Designing a nanobody against a MazG-like protein

The target is an NTP pyrophosphohydrolase MazG-like domain-containing protein from Pasteurellaceae, or one domain of it: MQQLIKNIEQWAENRNLINGSTPQKQMLKLMEEFGELCGGIARNNPEMIKDAIGDCFVVLVILRKQCKLDEELVYDIHCDNFQDYITSVISSLAQINESLGWDNITVECEISAVVGWLDYIAEYYNLNFQDCIAHAYDQIKDRKGKMIDGVFVKEEDL

The starting nanobody, numbered sequentially rather than by an antibody scheme, is: QVQLVESGGGLVQAGGSLRLSCAASRRLDNVILNAWFRQAPGKEREFVAKIFVARGVTTYGDSVKGRFTISRDNAEYLVYLQMDSLKPEDTAVYYCAAYVVTKEGGTYTRYLYWGQGTQVTVSS

Co-folded model of the target and the binder:
């Protein structure tokens, strides 16, 4: 897990995503990826769910680094009901966005809660959380491109 | 109104040990995270340690890793910071924090509590 996180951070640093973009832009990307996760859940499509879990995690790692949260990422949730994922994650995302630049304890706690939900959703669908993350990293690790207006643009789209 | 109260601070010689405690004015249920921060005069508040309550997973700031240990007594609702191999650089006011999230009728309410701080002074 921690080596995957370090690899994602290094990938983002090498592409100038940490200093060349903003937490606000990462929040928009996170909303997009969470929307794809919800789409996978609505369709009961494990392949979509796997892809979206990994992509959400990558975005969250980048966001943490942009917020200078250099501590080891740990995560935990307490959940009695799977269906609480939508309300719980939406609430966490709203709180992260409201707290950016002001309250890093809240940002850290709510990011950790979202990561905990990603892990729980993976287990609920018989997916391995680390495999979801490794899959997402494998898709991006050799990707080339450059930063344009705070958005990483793949070389093939230039 | 919930208040966190730190205790166990004081003066200690370099290489010594101290144990800080953090208690709430009443029992806090639904604690997600307990943390310790410190602030030396003229410096920014620095992360020291945190513990996620449900699984007991801990992390530490780089400057204290291997020397400090955060723990929680769940039965007594107490949080500790064991500080070993203390250095003059550890001299600061130490603050505990608690992050609480409650859910009522599908609505989440968040509370971030801070203590008033306890002074730790490490002499050469």
């Amino acid at each position: 897990m921690q080596q995957l996180i370090k690899n994602i951070e290094q990938w983002a640093e090498n592409r100038n995503l940490i200093n060349g973009s903003t937490p606000q832009k990462q929040m928009l990307k996170l909303m997009e990826e969470f929307g794809e996760l919800c789409g996978g859940i609505a369709r009961n499509n494990p392949e979509m769910i796997k892809d979206a879990i990994g992509d959400c995690f990558v975005v969250l790692v980048i966001l943490r680094k942009q917020c200078k949260l250099d501590e080891e990422l740990v995560y935990d949730i307490h959940c009695d009901n799977f269906q609480d994922y939508i309300t719980s994650v939406i609430s966490s995302l709203a709180q992260i966005n409201e707290s950016l630049g002001w309250d890093n304890i809240t940002v850290e706690c709510e990011i950790s809660a979202v990561v905990g939900w990603l892990d729980y959703i993976a287990e609920y669908y018989n997916l391995n959380f680390q495999d979801c993350i490794a899959h997402a990293y494998d898709q991006i690790k050799d990707r080339k491109g450059k930063m344009i207006d705070g958005v990483f643009v793949k070389e093939e789209d230039l | 109104q919930v208040q966190l109260v730190e205790s166990g601070g004081g003066l200690v010689q370099a290489g010594g040990s101290l144990r800080l405690s953090c208690a709430a004015s009443r029992r806090l249920d639904n604690v997600i995270l307990n943390a310790w921060f410190r602030q030396a005069p003229g410096k920014e508040r620095e992360f020291v340690a945190k513990i996620f309550v449900a699984r007991g997973v801990t992390t530490y700031g780089d400057s204290v890793k291997g020397r400090f240990t955060i723990s929680r007594d769940n039965a007594e609702y107490l949080v500790y910071l064991q500080m070993d191999s203390l250095k003059p650089e550890d001299t600061a006011v130490y603050y505990c924090a608690a992050y609480v999230v409650t859910k009522e009728g599908g609505t989440y309410t968040r509370y971030l509590y801070w203590g008033q701080g306890t002074q730790v002074t490490v002499s050469s």

All structures and binding outcomes here are computed predictions, not laboratory measurements.

Problem 1. With the starting design as the reference, what does R55Y in CDR2 do?

Solution. The swap is predicted to be harmful. Tyrosine still rests against target Asp76, but arginine's backbone hydrogen bond to that residue disappears, as does binder Tyr108's contact with target Ser91. An acidic loop probably suits arginine better.

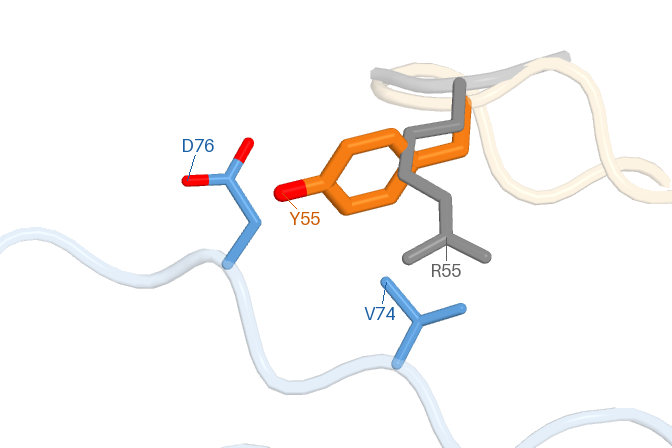
R55Y near target Val74 and Asp76, with the old binder laid onto the new pose (old side chain gray, new orange, target residues blue). The close-ups each come from a single predicted structure, whose polar contacts are dashed; the text counts only contacts that most of the models share.

Problem 2. How does R110S in CDR3 fare?

Solution. It is inferior by the score. Binder Arg110 hydrogen-bonds to target Ser91, lies against Gln95 and forms a salt bridge with Glu110. Serine lacks both the reach and the charge, and the variant cannot be placed reliably.

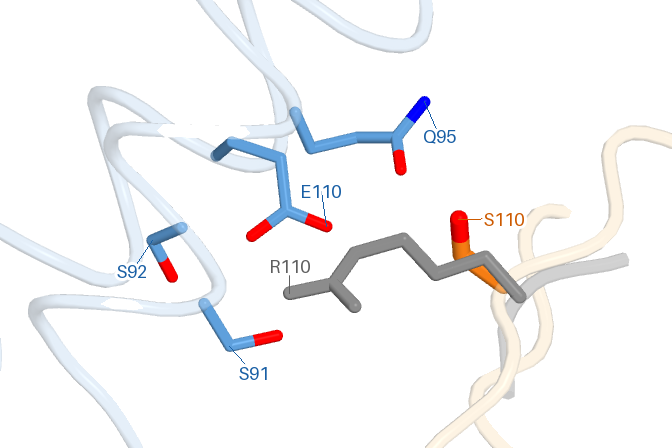
R110S laid onto the earlier pose, near target Ser91, Gln95 and Glu110.

Problem 3. What follows from T59H in CDR2?

Solution. This step is predicted to be very helpful and becomes the reference. Threonine only grazes target Glu71, Glu72 and Val74, whereas histidine settles against Glu71, which binder Phe47 stops touching. The larger polar ring plausibly fills a gap beside this acidic loop.

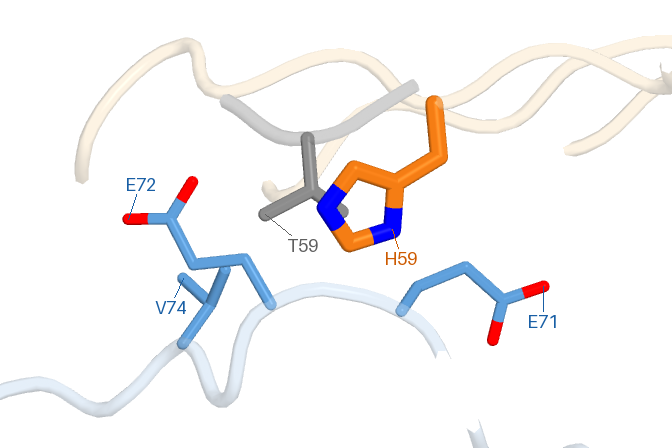
T59H beside target Glu71, Glu72 and Val74.

Problem 4. What is the effect of R110Y?

Solution. By the score it is far inferior, and no dependable pose emerges. Tyrosine is large and can donate a hydrogen bond, but cannot replace the salt bridge to target Glu110. Together with the serine result, this suggests a need for both length and positive charge.

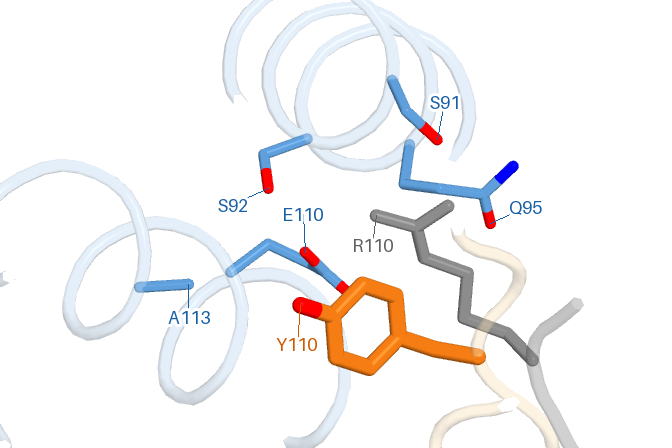
R110Y laid onto the earlier pose, near target Ser91, Gln95 and Glu110.

Problem 5. Does L33I in CDR1 matter?

Solution. Yes, it is predicted to be very harmful. Both isomers touch target Cys109, but binder Lys50 loses its salt bridge to target Glu71, and binder Arg55 its hydrogen bond to the target Tyr75 backbone. Branching nearer the backbone may disturb the fit.

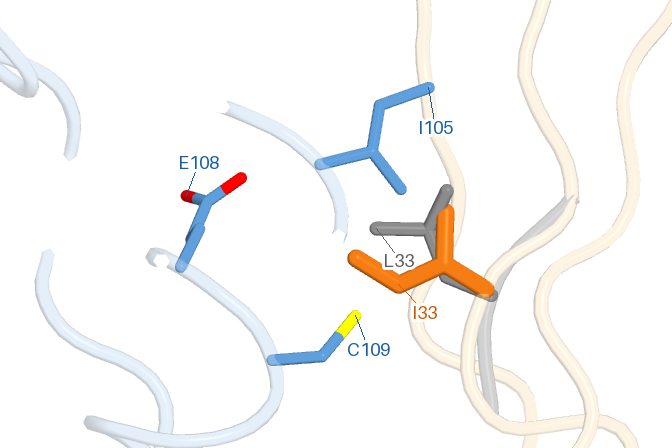
L33I beside target Ile105, Glu108 and Cys109.

Problem 6. How does Y99K in CDR3 compare with the reference?

Solution. The score makes it far inferior. Binder Tyr99 covers target Ile105, Thr106, Cys109 and Glu110, and hydrogen-bonds to the last. Lysine leaves the pose uncertain, probably because a thin, charged chain cannot cover this helix as a ring does.

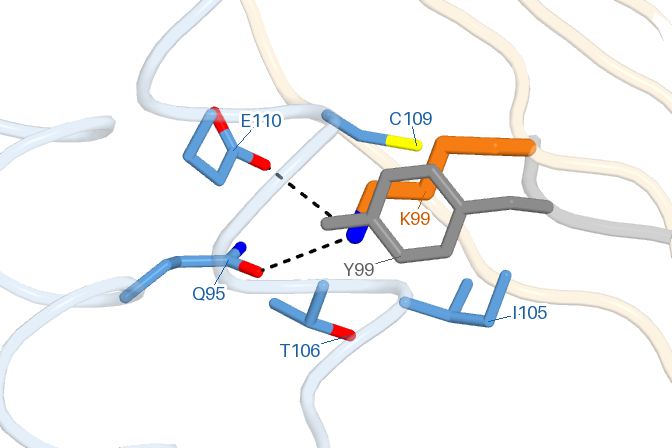
Y99K beside target Ile105, Thr106, Cys109 and Glu110.

Problem 7. What happens with L112R in CDR3?

Solution. The step is predicted to be very harmful. Arginine trades leucine's packing on target Ile105 for a salt bridge to Asp103 and a hydrogen bond to Thr106. Binder Tyr99 also leaves Ile105, and the Lys50 and Arg55 links lost in step 5 break here too. Hydrophobic cover seems worth more than the new polar bonds.

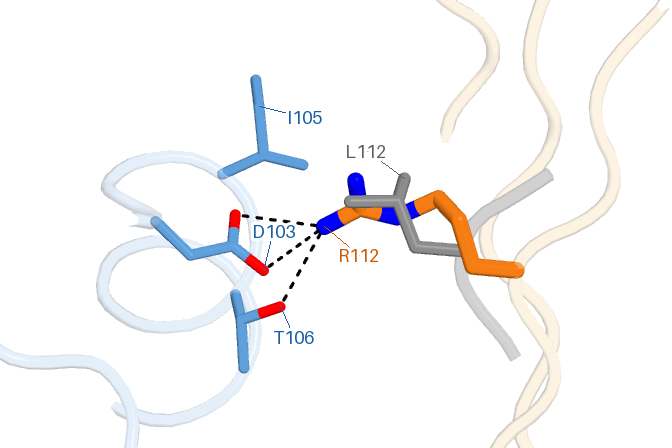
L112R beside target Asp103, Ile105 and Thr106.

Problem 8. What does V57L in CDR2 bring?

Solution. The variant is far inferior by the score. Leucine still meets target Val74, but binder Ile32 leaves target Cys109 and binder Arg55 loses its bond to target Tyr75. The extra carbon may nudge neighbouring loops out of place.

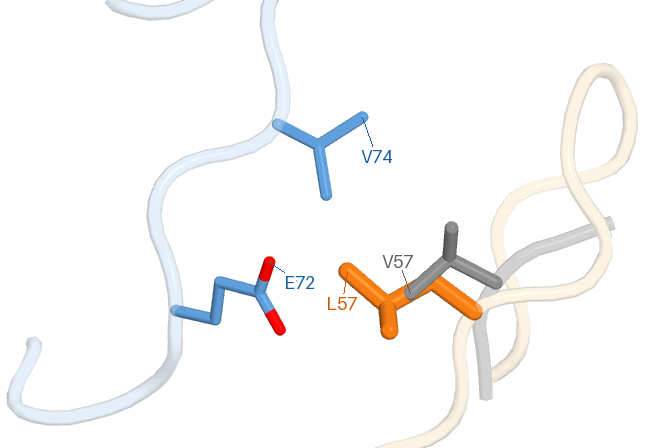
V57L beside target Glu72 and Val74.

Problem 9. How does L112K turn out?

Solution. It is predicted to be very harmful. Like arginine, lysine pairs with target Asp103 and abandons Ile105, and binder Arg55 again releases target Tyr75. Both results point to a hydrophobic role for this position.

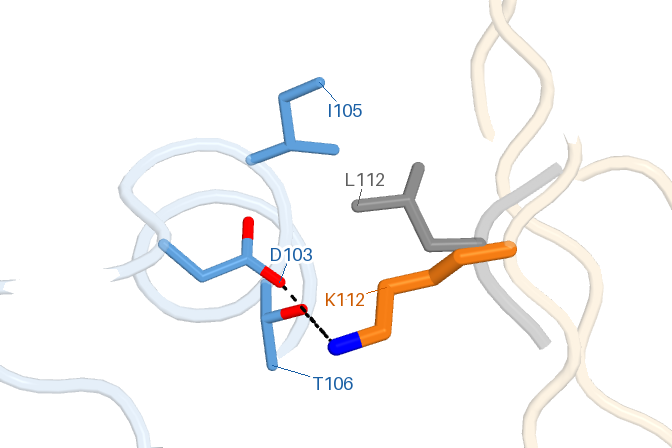
L112K beside target Asp103, Ile105 and Thr106.

Problem 10. What do the paired swaps L33D/R110Q do?

Solution. Together they are far inferior by the score, with no trustworthy pose. Aspartate puts a charge where leucine meets target Cys109, while glutamine cannot form a salt bridge with target Glu110. Either or both could be responsible.

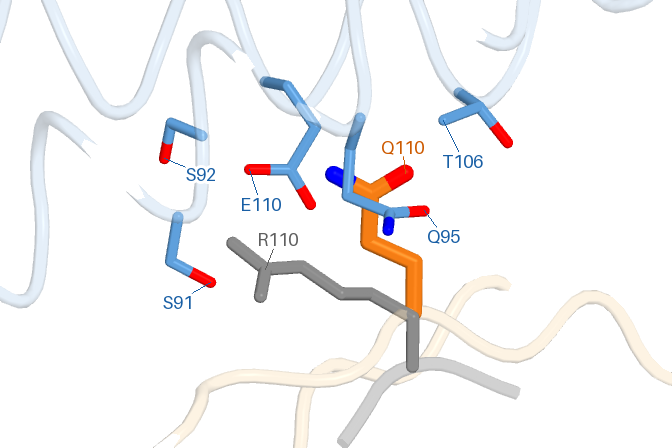
R110Q laid onto the earlier pose, near target Ser91, Gln95 and Glu110.

Problem 11. What about I32Q/F52S, in CDR1 and CDR2?

Solution. This pair is predicted to be very harmful. In the reference, binder Ile32 touches target Cys109, and binder Phe52 lies against target Val74 and Glu108. With both made polar, the pose is unresolved. Lost hydrophobic packing is a likely cause, though the two effects cannot be separated.

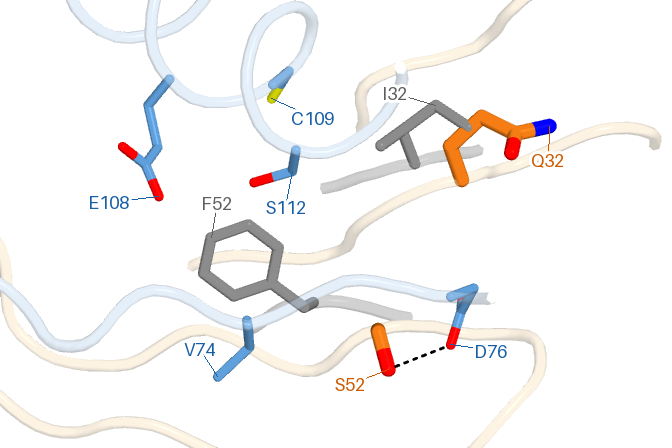
I32Q/F52S near target Val74, Glu108 and Cys109.

Problem 12. How does A54R in CDR2 fare?

Solution. It is superior by the score and becomes the reference, retaining His59. Alanine scarcely reaches target Asp76. Arginine lies against it, forms a salt bridge with it and hydrogen-bonds to the Ile77 backbone, while binder Arg55 gains contact with target Val74. Here the added charge sacrifices almost no packing, which may explain the benefit.

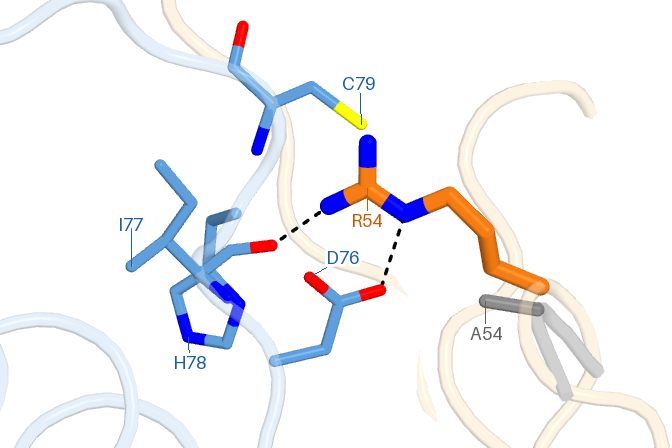
A54R beside target Asp76, Ile77 and His78.

Problem 13. What results from Y99R?

Solution. The swap is predicted to be very harmful, and the binder has no convincing placement. Arginine could in principle pair with target Glu110 but, as with lysine, charge seems a poor substitute for a ring spanning Ile105, Thr106 and Cys109.

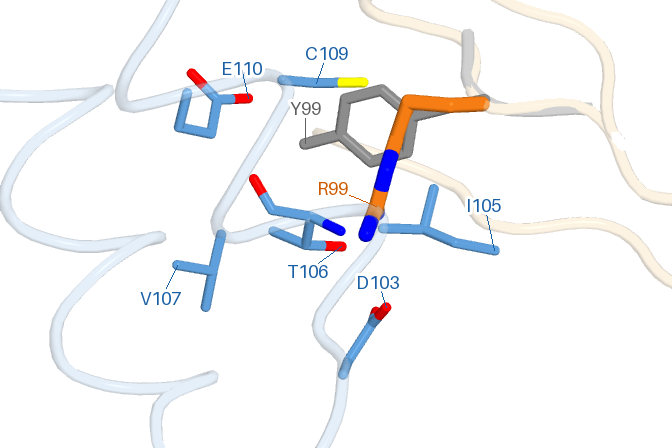
Y99R laid onto the earlier pose, near target Ile105, Cys109 and Glu110.

Problem 14. Where does L33R stand against the reference?

Solution. By the score it is far inferior. Arginine keeps contact with target Cys109 and adds a salt bridge to Glu108. However, binder Lys50 and Phe52 stop packing against that glutamate, and binder Ile32 leaves Cys109. New contacts from binder Phe52 and His59 to target residues 74 to 76 apparently do not compensate.

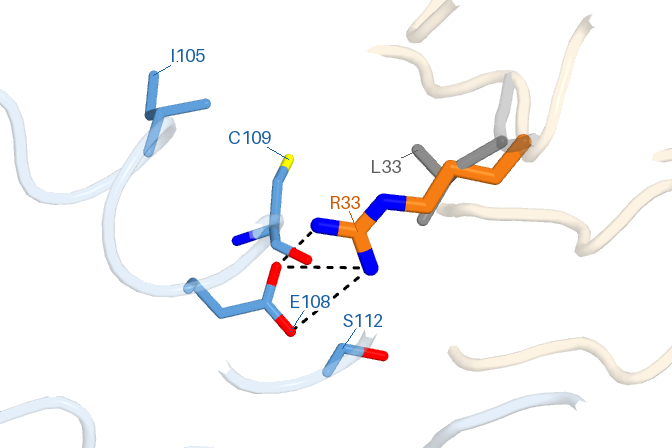
L33R near target Glu108 and Cys109, with the old binder laid onto the new pose.

Problem 15. What does L33F do?

Solution. It is predicted to be very harmful and yields no reliable pose. Phenylalanine is hydrophobic but bulkier than leucine. Taken with the other swaps here, this suggests that the space beside target Cys109 selects for leucine's particular shape.

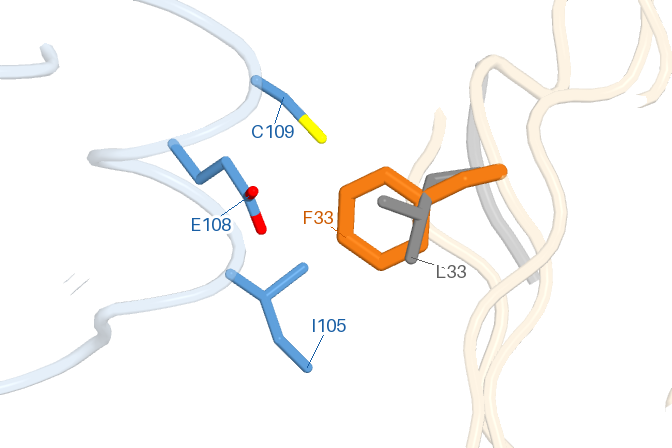
L33F laid onto the earlier pose, near target Ile105, Glu108 and Cys109.

Problem 16. What is the effect of I32F/A97I, in CDR1 and CDR3?

Solution. The pair is predicted to be helpful and joins His59 and Arg54 in the reference. Phenylalanine keeps isoleucine's contacts with target His78 and Cys109 and adds Asp76 and Ser112. Binder Ile97 packs against target Ile105, which alanine only brushes, and binder Tyr108 gains target Cys79. Both swaps plausibly fill spare room, but neither can be credited alone.

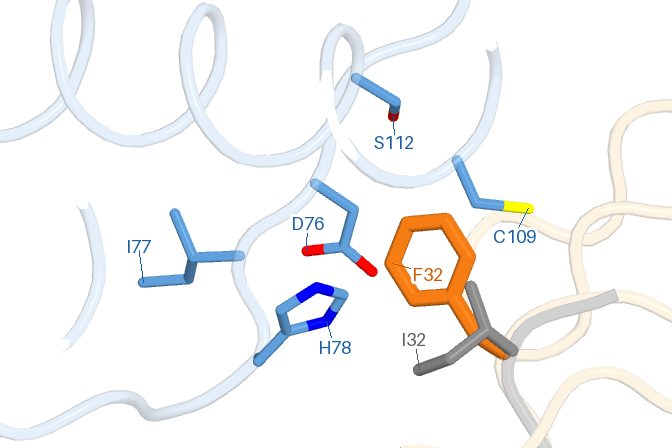
I32F beside target Asp76, His78, Cys109 and Ser112.

Problem 17. How does R54K/Y99S compare?

Solution. The score finds it inferior, and the pose shifts. Lysine touches target Asp76 but lacks arginine's salt bridges to Asp76 and Asp80 and its bond to the Ile77 backbone. Serine keeps only a faint touch on target Cys109. Binder Arg55 also loses target Asp76, although binder Lys103 gains a salt bridge to target Asp80. The cost cannot be assigned to one swap.

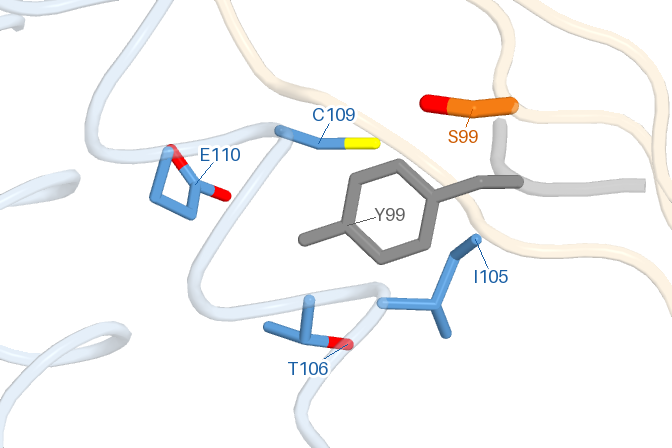
Y99S beside target Ile105, Thr106, Cys109 and Glu110.

Problem 18. What comes of V57I?

Solution. It is predicted to be harmful. Isoleucine gives up valine's contact with target Val74 and merely skims Tyr75. Binder Phe32 and Phe47 gain contacts, but binder Lys50 loses its salt bridge to target Glu71 and, along with Phe52, its packing on target Glu108. As with leucine, one more carbon seems too much.

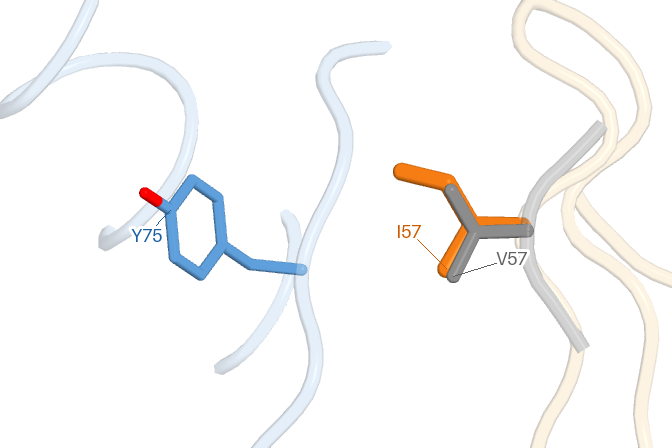
V57I near target Tyr75, with the old binder laid onto the new pose.

The best design carries I32F/A54R/T59H/A97I, has a confidently modelled interface and is far superior to the start by the score: QVQLVESGGGLVQAGGSLRLSCAASRRLDNVFLNAWFRQAPGKEREFVAKIFVRRGVTHYGDSVKGRFTISRDNAEYLVYLQMDSLKPEDTAVYYCIAYVVTKEGGTYTRYLYWGQGTQVTVSS

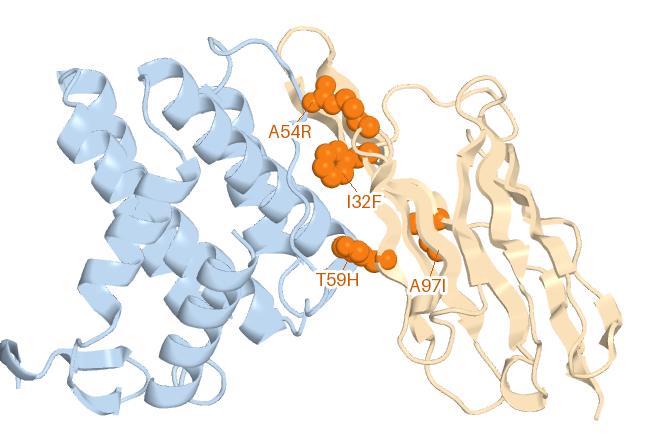
The final complex, with the target pale blue, the binder pale orange and side chains that differ from the start as orange spheres.

The predictions favor hydrophobic cover on the target helix bearing Ile105 and Cys109. Binder Phe37, Ile97, Leu112 and Trp114 surround the first, Phe32 and Leu33 meet the second, and the ring of Tyr99 spans both.

Around this patch they favor long, positive side chains on the binder: Arg110 toward target Glu110 and Ser91, Arg54 toward Asp76 and Asp80, and Arg55 toward Asp76. Binder His59 suits target Glu71 and Glu72, and the compact Val57 suits target Val74, alongside Phe52. Binder Lys50, Lys103 and Tyr108 also make modelled contacts but remain untested.

The predictions argue against charges at binder positions 33, 99 and 112, even where a salt bridge forms, and against reshaping Leu33, enlarging Val57 or removing the arginines. They favor adding bulk or charge where a small residue hardly reaches the target, while preserving the packing already in place.